Tuning an antibody Fv against a Nakamurella three-helix bundle

An arginine stands out at this site, projecting from a helix beside a hydrophobic patch ringed with charges. The target is a three-helix bundle dimerization domain-containing protein from Nakamurella sp., possibly just one domain of it.

Target sequence: MQNVDATAHEAREIDEVMARLRERFPTVGAERIRGVVEEEHRAFDGRPIRDFVPVFVERAAIERLRRPAA

Starting antibody: VH: QVQLQQSGPEDVKPGASVKISCKASGYSLDDLGYVWNWVKQSPGKGLEWLAHILDTGRTTYNPSLKSRATLTVDKSSSTVYLELRSLTSEDSSVYYCARDGPEKFSIALEYWGQGTTVTVSS VL: DIVMTQTPSSLPVSLGDQASISCRSSQSVFDGRIGDLLEWYLQKPGQSPKLLIYKASTRASGVPDRFSGSGSGTDFTLKISRVEAEDLGIYYCFQWLQSPDTFGAGTKLELK

Backbone model:
């Protein structure tokens, strides 16, 4: 019910994060961007804090994507 | 250094609406999404969180607002707006905007506006 | 709603005293990835609130080390090791784990 609606909304926000990061990091491959975003998003699975997950995921992803790939 | 400048004081009658602006200026890391908050302080009382808006436009409101508020953000001008409708004397307060800093996993209110006094009287 | 209970409501001190302010939440404000989503703010007379401590124990930039935060879960303490005149005002704890975000009612630190 309310969890289902919040989960669907959160998923759309994560898709928007990926789209913004592709624009911001045009030289980084889409699969790396997806992998980083999905990993950061999964780290919030089952945790009580939800309101800011897209913001936190985007910030964490930006930090990781600025670092040179190994 | 980031500074938040709010619009000036409002004297209004019951039933009116007000729209308070909050503009960020100064040095900022523009490549981070920020969370904007509004906080109310009634005379002789403490702080009450009212609402937040993300740079994406997503909003969350305190139920105490009884659906009388609307937050909007104009990212191009770094300005957030709080509209309050159907005002009563209980809405007479100082209204603060506050924004977080660049900390990865925090929305701590690092920057505060000077406050906007709203006075509702007949 | 998470209720934040601050004690005491008023704390008379002399300059140089140690001060201790308690904040208790009606349910845990802990997130396993982020930590305790608990902040302390000071509002000096005639001023906007100012962030002192976030994540229960981390001092904000520019905050003197005489301020320290401690606690976890539901029970939090702000300590001032030696009160100075600039520390007088009203202290608020704040949680943002669950909407609506909530402040404590405040603790007024004032001279005896």
């Amino acid at each position: 019910m309310q969890n289902v609606d919040a989960t669907a909304h959160e998923a759309r926000e994560i898709d928007e994060v990926m789209a913004r990061l592709r624009e911001r990091f045009p030289t980084v491959g889409a699969e790396r961007i997806r992998g980083v975003v999905e990993e950061e998003h999964r780290a919030f699975d089952g945790r009580p804090i939800r309101d800011f997950v897209p913001v936190f995921v985007e910030r964490a992803a930006i930090e990781r994507l600025r670092r040179p790939a190994a | 250094q980031v500074q938040l400048q709010q619009s000036g004081p409002e004297d209004v009658k019951p039933g009116a609406s007000v729209k308070i602006s909050c503009k960020a200026s100064g040095y900022s890391l523009d490549d981070l999404g920020y969370v904007w908050n509004w906080v109310k302080q009634s005379p002789g009382k403490g702080l009450e969180w009212l609402a937040h808006i993300l740079d994406t436009g997503r909003t969350t409101y305190n139920p105490s607002l009884k659906s009388r508020a609307t937050l909007t953000v104009d990212k191009s001008s770094s300005t957030v707006y709080l509209e309050l409708r159907s005002l009563t004397s209980e809405d007479s307060s100082v209204y603060y905007c506050a924004r977080d800093g660049p900390e990865k996993f925090s929305i701590a209110l690092e920057y505060w506006g000077q406050g906007t006094t709203v006075t509702v009287s007949s | 709603d998470i209720v934040m209970t601050q004690t005491p409501s008023s704390l008379p001190v002399s300059l140089g005293d140690q001060a201790s302010i308690s904040c208790r939440s009606s349910q845990s404000v802990f997130d396993g990835r982020i930590g305790d989503l608990l902040e302390w703010y000071l509002q000096k007379p005639g001023q906007s609130p100012k962030l002192l401590i976030y994540k229960a124990s981390t001092r904000a930039s520019g905050v003197p080390d005489r301020f320290s935060g401690s606690g976890s879960g539901t029970d939090f303490t702000l300590k001032i090791s030696r009160v100075e005149a600039e520390d007088l005002g009203i202290y608020y704890c704040f949680q943002w784990l669950q909407s609506p975000d909530t402040f404590g009612a405040g603790t007024k630190l004032e001279l005896k």

All structures and binding effects here are computed estimates, not measurements. H: and L: mark the antibody's heavy and light chains, each numbered sequentially; unprefixed residues belong to the target.

That arginine, Arg59, starts out held by H:Asp100 and by backbone hydrogen bonds from CDR-H1 and CDR-H3. Both chains cover the patch formed by Ile49, Phe52, Val55 and Phe56. Each round modifies the working design, the best so far.

Round 1. H:Leu32→Trp replaces a residue grazing Arg24, Arg59 and Ile62, and H:Leu54→Tyr one resting on Phe52 and Val55. The variant likely ranks far below the starting design. No reliable pose emerges; one or both rings may be too bulky.

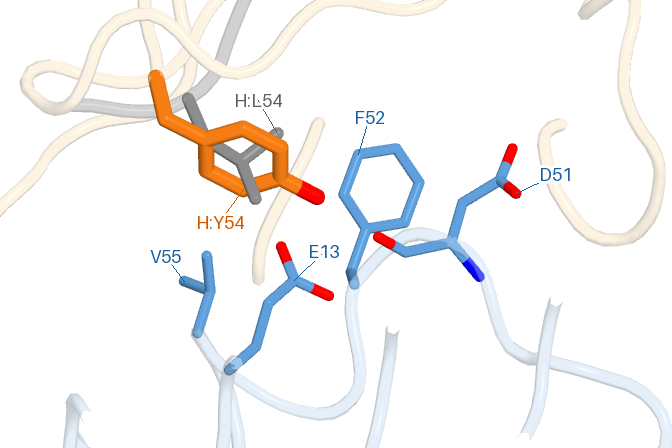
H:Leu54→Tyr, laid onto the starting pose near Phe52 and Val55, with the old side chain gray, the new one orange and target residues blue. Each close-up shows one of several predicted models, with close polar atoms joined by dashes; the text follows the consensus of the predictions, so the two can differ.

Round 2. H:Thr56→Asp alters a residue at the fringe of Glu13 and Arg20, while L:Ile34→Phe alters one nestled against Phe44, Ile49 and Phe56. The antibody is expected to bind much less tightly. Its placement becomes uncertain, so repulsion from Glu13 and crowding by the ring are only guesses.

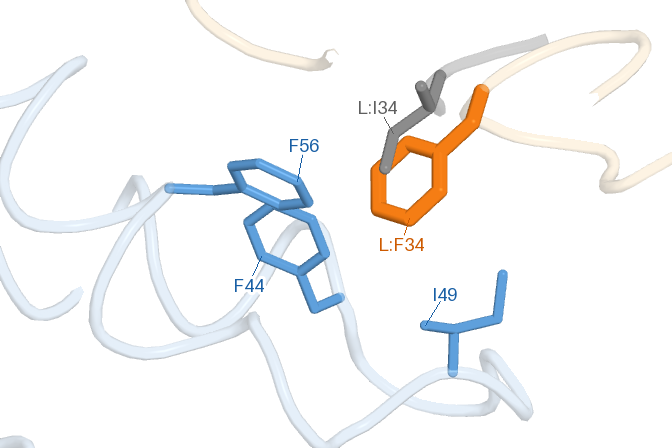
L:Ile34→Phe with Phe44, Ile49 and Phe56.

Round 3. The changes are H:Leu32→Gly, removing a lightly engaged side chain, and H:Asp100→Glu, lengthening the salt-bridge partner of Arg59. The predicted hold is looser. Neither new residue keeps a stable contact, the pose shifts, and H:Leu54 leaves Phe52. The bridge may need aspartate's shorter reach, or glycine may loosen CDR-H1.

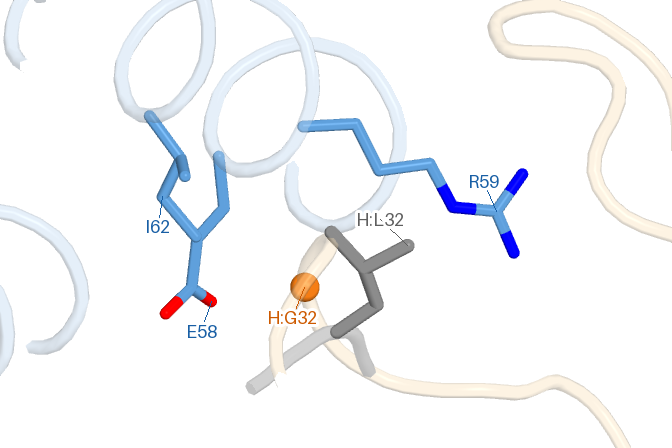
H:Leu32→Gly with Glu58, Arg59 and Ile62.

Round 4. H:Leu32→Thr comes with H:Gly33→Leu, where glycine offers only a backbone hydrogen bond to Arg59. This variant likely ranks above the working design and replaces it. H:Leu33 keeps that bond and adds packing against Val55 and Glu58, while H:Thr32 stays peripheral. H:Gly101 also bonds to Arg59, and H:Arg58 meets Asp51. Filling empty space plausibly helps, though the substitutions are not separated.

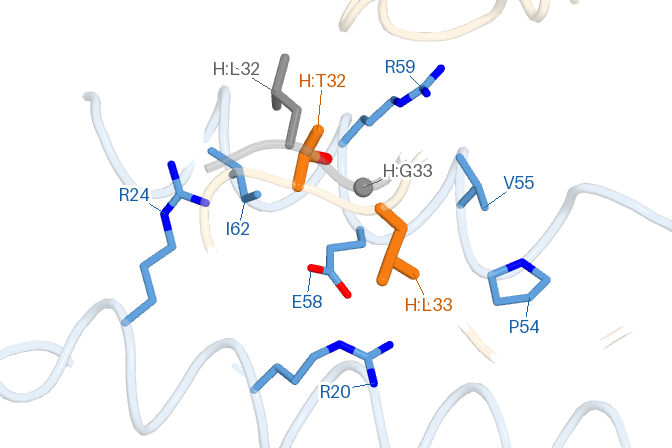
H:Gly33→Leu and H:Leu32→Thr with Val55, Glu58, Arg59 and Ile62.

Round 5. CDR-H3 receives H:Pro102→Gln, H:Glu103→Trp and H:Lys104→Asn. The proline skims Arg59, the glutamate's backbone bonds to it, and the lysine lies along Arg59 and Ala60 to pair with Glu63. Binding is expected to weaken. H:Gln102 leans on Arg59 and H:Trp103 retains the backbone bond, but H:Gly101 loses its own. H:Asn104, short and neutral, gives up the Glu63 bridge, a likely cost.

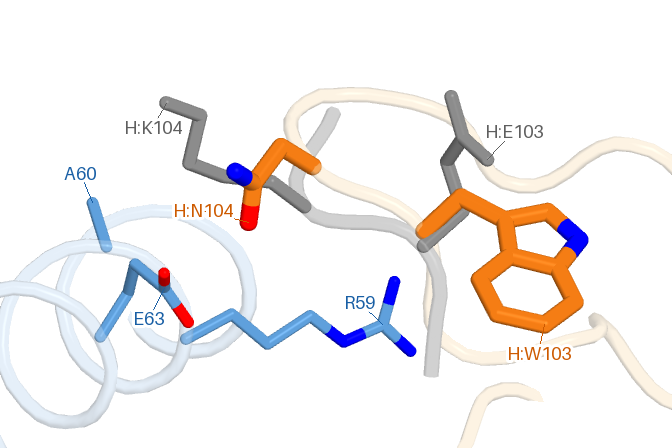
H:Lys104→Asn and H:Glu103→Trp with Arg59, Ala60 and Glu63.

Round 6. H:Asp30→Thr changes a residue with no lasting contact, and H:Thr56→Ser one that just brushes Arg20. The computed grip loosens. Neither replacement engages the target, and H:Arg58 trades Asp51 for His9. These contacts do little to explain the decline.

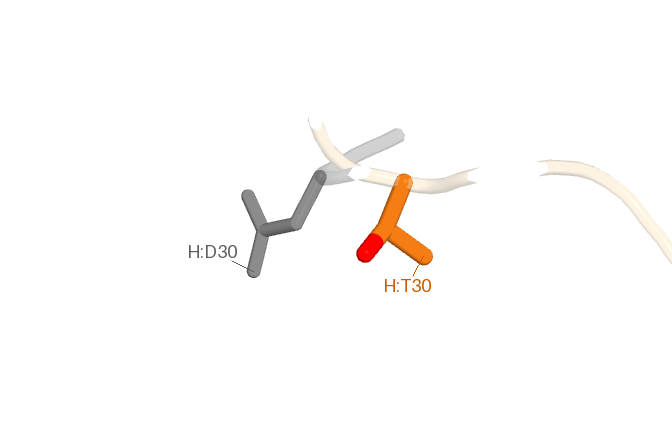
H:Asp30→Thr, with no target residue close enough to draw.

Round 7. The substitutions are H:Asp31→Ser, whose backbone bonds to Arg24; L:Ile34→Leu, now against Phe44 and Phe56; and L:Asp101→Gln, out of steady contact. The result likely outranks the working design, and all three carry forward. H:Ser31 keeps the bond, L:Leu34 moves to Ile49, and L:Gln101 edges up to Asp51 and Phe52. H:Thr56 gains a hydrogen bond to Glu13, and L:Asp31 a salt bridge to Arg47. Removing an acid near Asp51 may contribute.

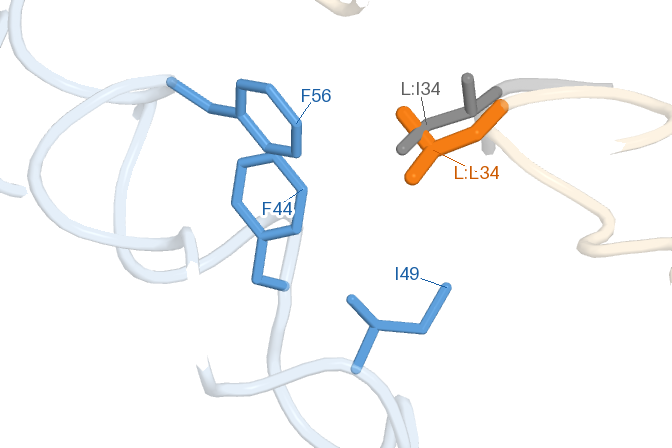
L:Ile34→Leu with Phe44, Ile49 and Phe56.

Round 8. H:Asp30→Thr and H:Asp55→Thr replace disengaged residues, while H:Lys104→Leu replaces the partner of Glu63. The antibody is expected to bind less tightly. H:Thr30 gains a backbone bond to Arg24, and H:Thr55 stays unengaged. H:Leu104 still covers Arg59 and Ala60 but cannot pair with Glu63, again suggesting that the charge matters. Some hydrophobic contacts also lapse as others form.

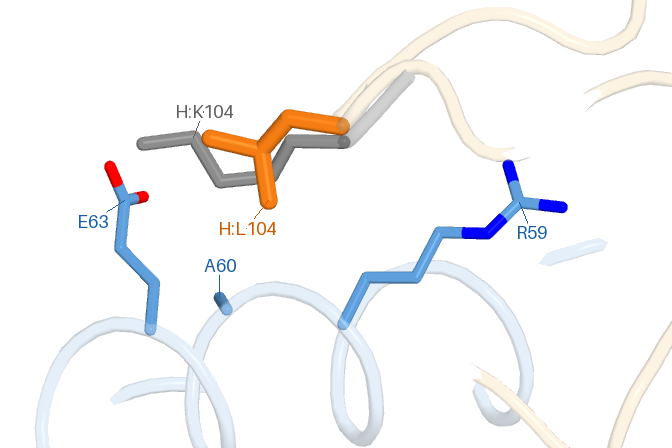
H:Lys104→Leu with Arg59, Ala60 and Glu63.

Round 9. H:Tyr34→Leu shrinks a residue skirting Val55 and Arg59, and H:Thr56→Ser trims the one now bonded to Glu13. The predicted effect is a looser hold. H:Leu34 remains marginal, H:Ser56 merely grazes Glu13 and Glu16, and H:Leu33 swaps Glu58 for Pro54. Serine here has accompanied both this decline and that of round 6, so threonine's methyl may help position the loop.

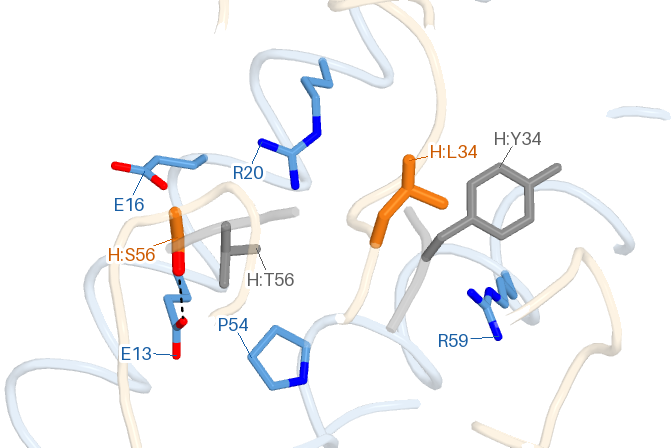
H:Thr56→Ser and H:Tyr34→Leu with Glu13, Glu16 and Arg59.

Round 10. H:His52→Met replaces a ring lying against Asp51 and Phe52, and H:Pro102→Arg a residue at the edge of Arg59. The variant likely ranks below the working design. Methionine keeps only Phe52, and H:Arg102 sits against Arg59, bringing like charges together. H:Arg58 gains a bridge to Asp51, but H:Thr56 releases Glu13. Histidine's polar ring may suit this boundary better, or proline may brace CDR-H3.

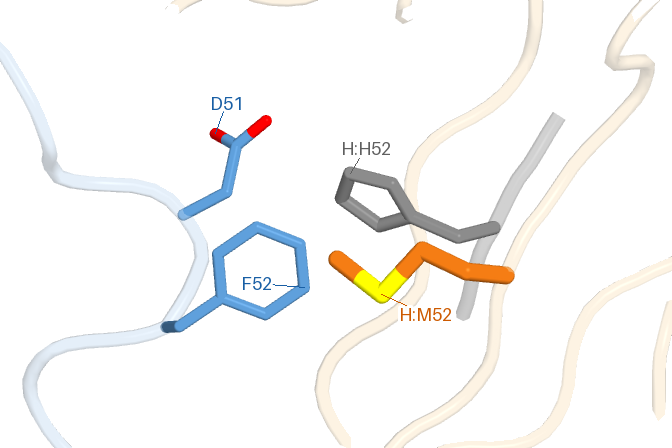
H:His52→Met with Asp51 and Phe52.

Round 11. H:Tyr34→Leu, at the margin of Val55 and Arg59, is now paired with L:Asp31→Glu, which lengthens the partner of Arg47. Binding is expected to tighten, and both enter the working design. L:Glu31 keeps the bridge and also reaches Pro48 and Ile49, probably thanks to its extra methylene. H:Leu34 stays peripheral, but H:Asp30 now pairs with Arg24, and H:Leu33 adds Pro54 and a backbone bond to Glu58. L:Arg33 loses some packing. Since H:Leu34 also appears in round 9, its effect cannot be judged apart from its companions.

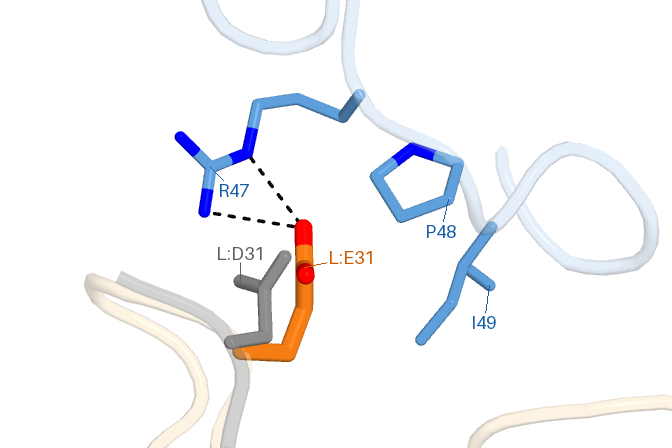
L:Asp31→Glu with Arg47, Pro48 and Ile49.

Round 12. H:Leu33→Tyr alters a residue set among Arg20, Pro54, Val55 and Glu58; H:Leu54→Lys, one covering Phe52, Pro54 and Val55; and L:Leu97→Pro, one touching Ile49. The modelled hold is far looser. L:Pro97 keeps Ile49, H:Tyr33 bonds to Glu13, and H:Lys54 bridges Glu13 and Asp51. However, the lysine abandons Phe52 and Pro54, H:Thr56 loses Glu13, and H:His52 slips off Asp51. New polar bonds apparently fail to repay the disrupted packing.

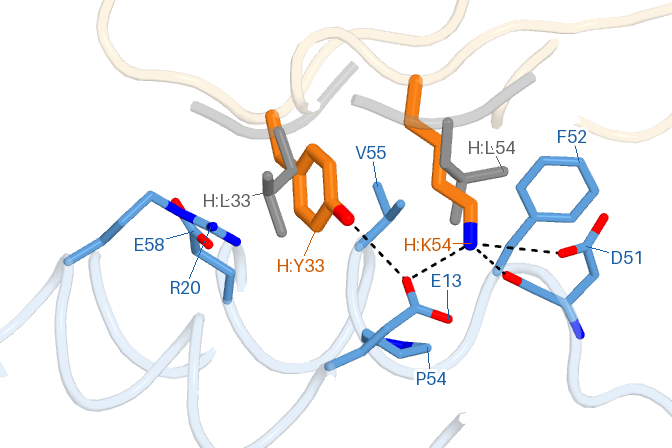
H:Leu33→Tyr and H:Leu54→Lys with Glu13, Asp51, Phe52 and Val55.

Round 13. H:Asp55→Thr, away from the target, joins H:Gly101→Ser, whose backbone bonds to Arg59, and H:Phe105→Met, which rests against Phe56 and Ala60. This combination likely ranks below the working design. H:Thr55 stays clear and H:Ser101 keeps the bond, but methionine retains only Phe56. Despite gains elsewhere, links to Glu13 and Glu16 disappear. A flat ring may fit here better than a flexible chain.

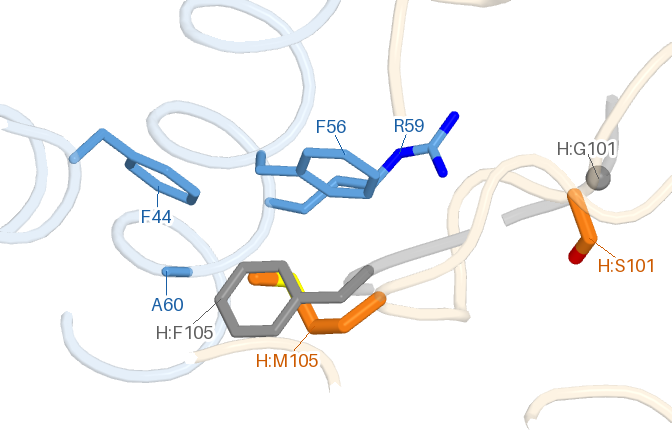
H:Phe105→Met and H:Gly101→Ser with Phe56, Arg59 and Ala60.

Round 14. H:Asp30→Tyr replaces an acid now bridging Arg24 and Arg66, and H:Ser31→Glu a residue whose backbone now bonds to Arg20. Weaker binding is expected. Tyrosine only lies against Arg66, H:Glu31 shifts its backbone bond to Arg24, and H:Lys75 loses Glu16. The glutamate forms no replacement salt bridge, so the lost charge pairing probably contributes.

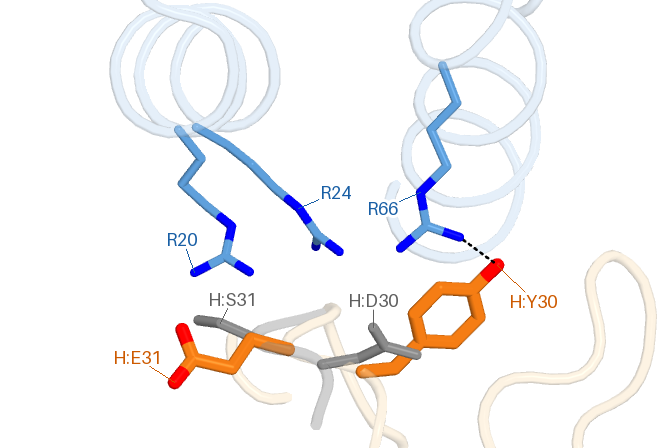
H:Ser31→Glu and H:Asp30→Tyr with Arg20, Arg24 and Arg66.

Round 15. H:Gly101→Ser, H:Lys104→Leu and H:Phe105→Met together alter residues engaging Phe56, Arg59, Ala60 and Glu63. The predicted grip slackens. H:Ser101 and H:Leu104 bond to Arg59 through their backbones, while H:Glu103 stops doing so. Methionine now spans Phe56, Arg59 and Ala60, so lost coverage there cannot be the explanation. The missing Glu63 bridge is a likelier cause, as in rounds 5 and 8.

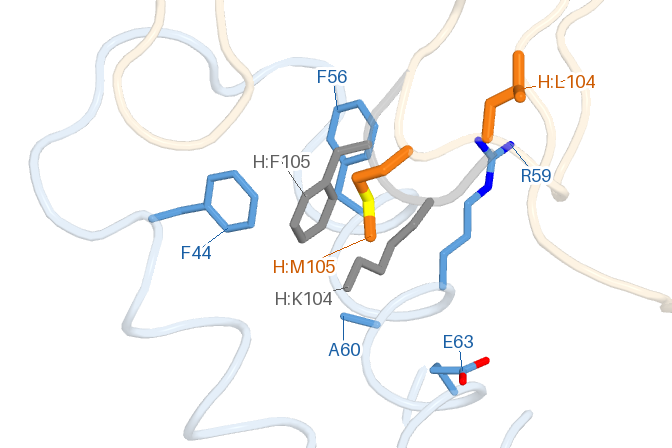
H:Phe105→Met and H:Lys104→Leu with Phe56, Arg59, Ala60 and Glu63.

Round 16. H:Ile107→Val and L:Trp96→Met both change residues that contact Phe52 and Phe56. The variant likely ranks alongside the working design, which is retained. Valine keeps both contacts, methionine keeps only Phe52, and H:Lys104 eases off Arg59. The patch seems to tolerate somewhat smaller hydrophobic partners here.

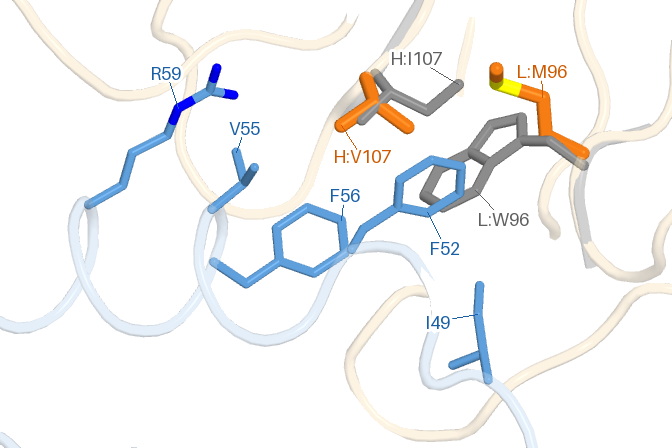
H:Ile107→Val and L:Trp96→Met with Phe52 and Phe56.

The best design comes from round 11. It has a confidently modelled interface and is predicted to bind far better than the start, carrying H:Asp31→Ser, H:Leu32→Thr, H:Gly33→Leu, H:Tyr34→Leu, L:Asp31→Glu, L:Ile34→Leu and L:Asp101→Gln.

Final antibody: VH: QVQLQQSGPEDVKPGASVKISCKASGYSLDSTLLVWNWVKQSPGKGLEWLAHILDTGRTTYNPSLKSRATLTVDKSSSTVYLELRSLTSEDSSVYYCARDGPEKFSIALEYWGQGTTVTVSS VL: DIVMTQTPSSLPVSLGDQASISCRSSQSVFEGRLGDLLEWYLQKPGQSPKLLIYKASTRASGVPDRFSGSGSGTDFTLKISRVEAEDLGIYYCFQWLQSPQTFGAGTKLELK

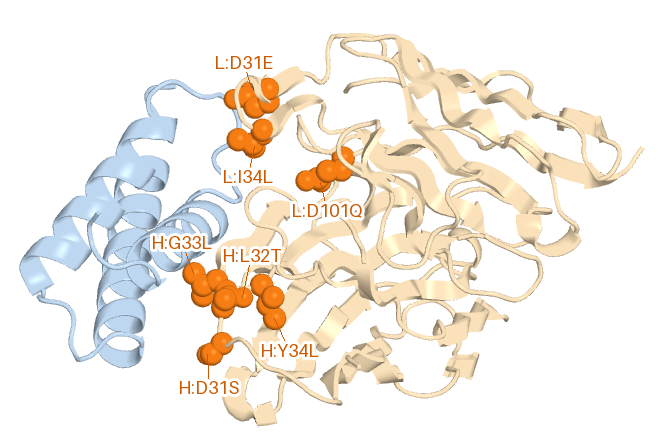
The final complex, with the target pale blue, the antibody pale orange and side chains that differ from the start as orange spheres.

For this target, the predictions favor hydrophobic cover over Ile49, Phe52, Pro54, Val55 and Phe56. H:Leu33, H:Val35, H:Leu54, H:Phe105, L:Leu34 and L:Leu97 supply it, along with H:Ile107 and L:Trp96, where modest trimming appears tolerated. Arg59 is best served by the short acid H:Asp100 and by backbone hydrogen bonds from CDR-H1 and CDR-H3.

Around the rim, they favor matched charges: H:Lys104 for Glu63, H:Asp30 for Arg24 and Arg66, L:Glu31 for Arg47, L:Arg33 for Glu40, and H:Arg58 for Glu13. H:Thr56 and H:His52 add hydrogen bonds to Glu13 and Asp51.

Because substitutions always come in groups, the cautions are inferences. The predictions argue against large aromatics at H:32, H:33, H:54 or L:34, against shortening H:Thr56 or neutralizing H:Lys104, and against trading hydrophobic packing at H:54 for extra salt bridges.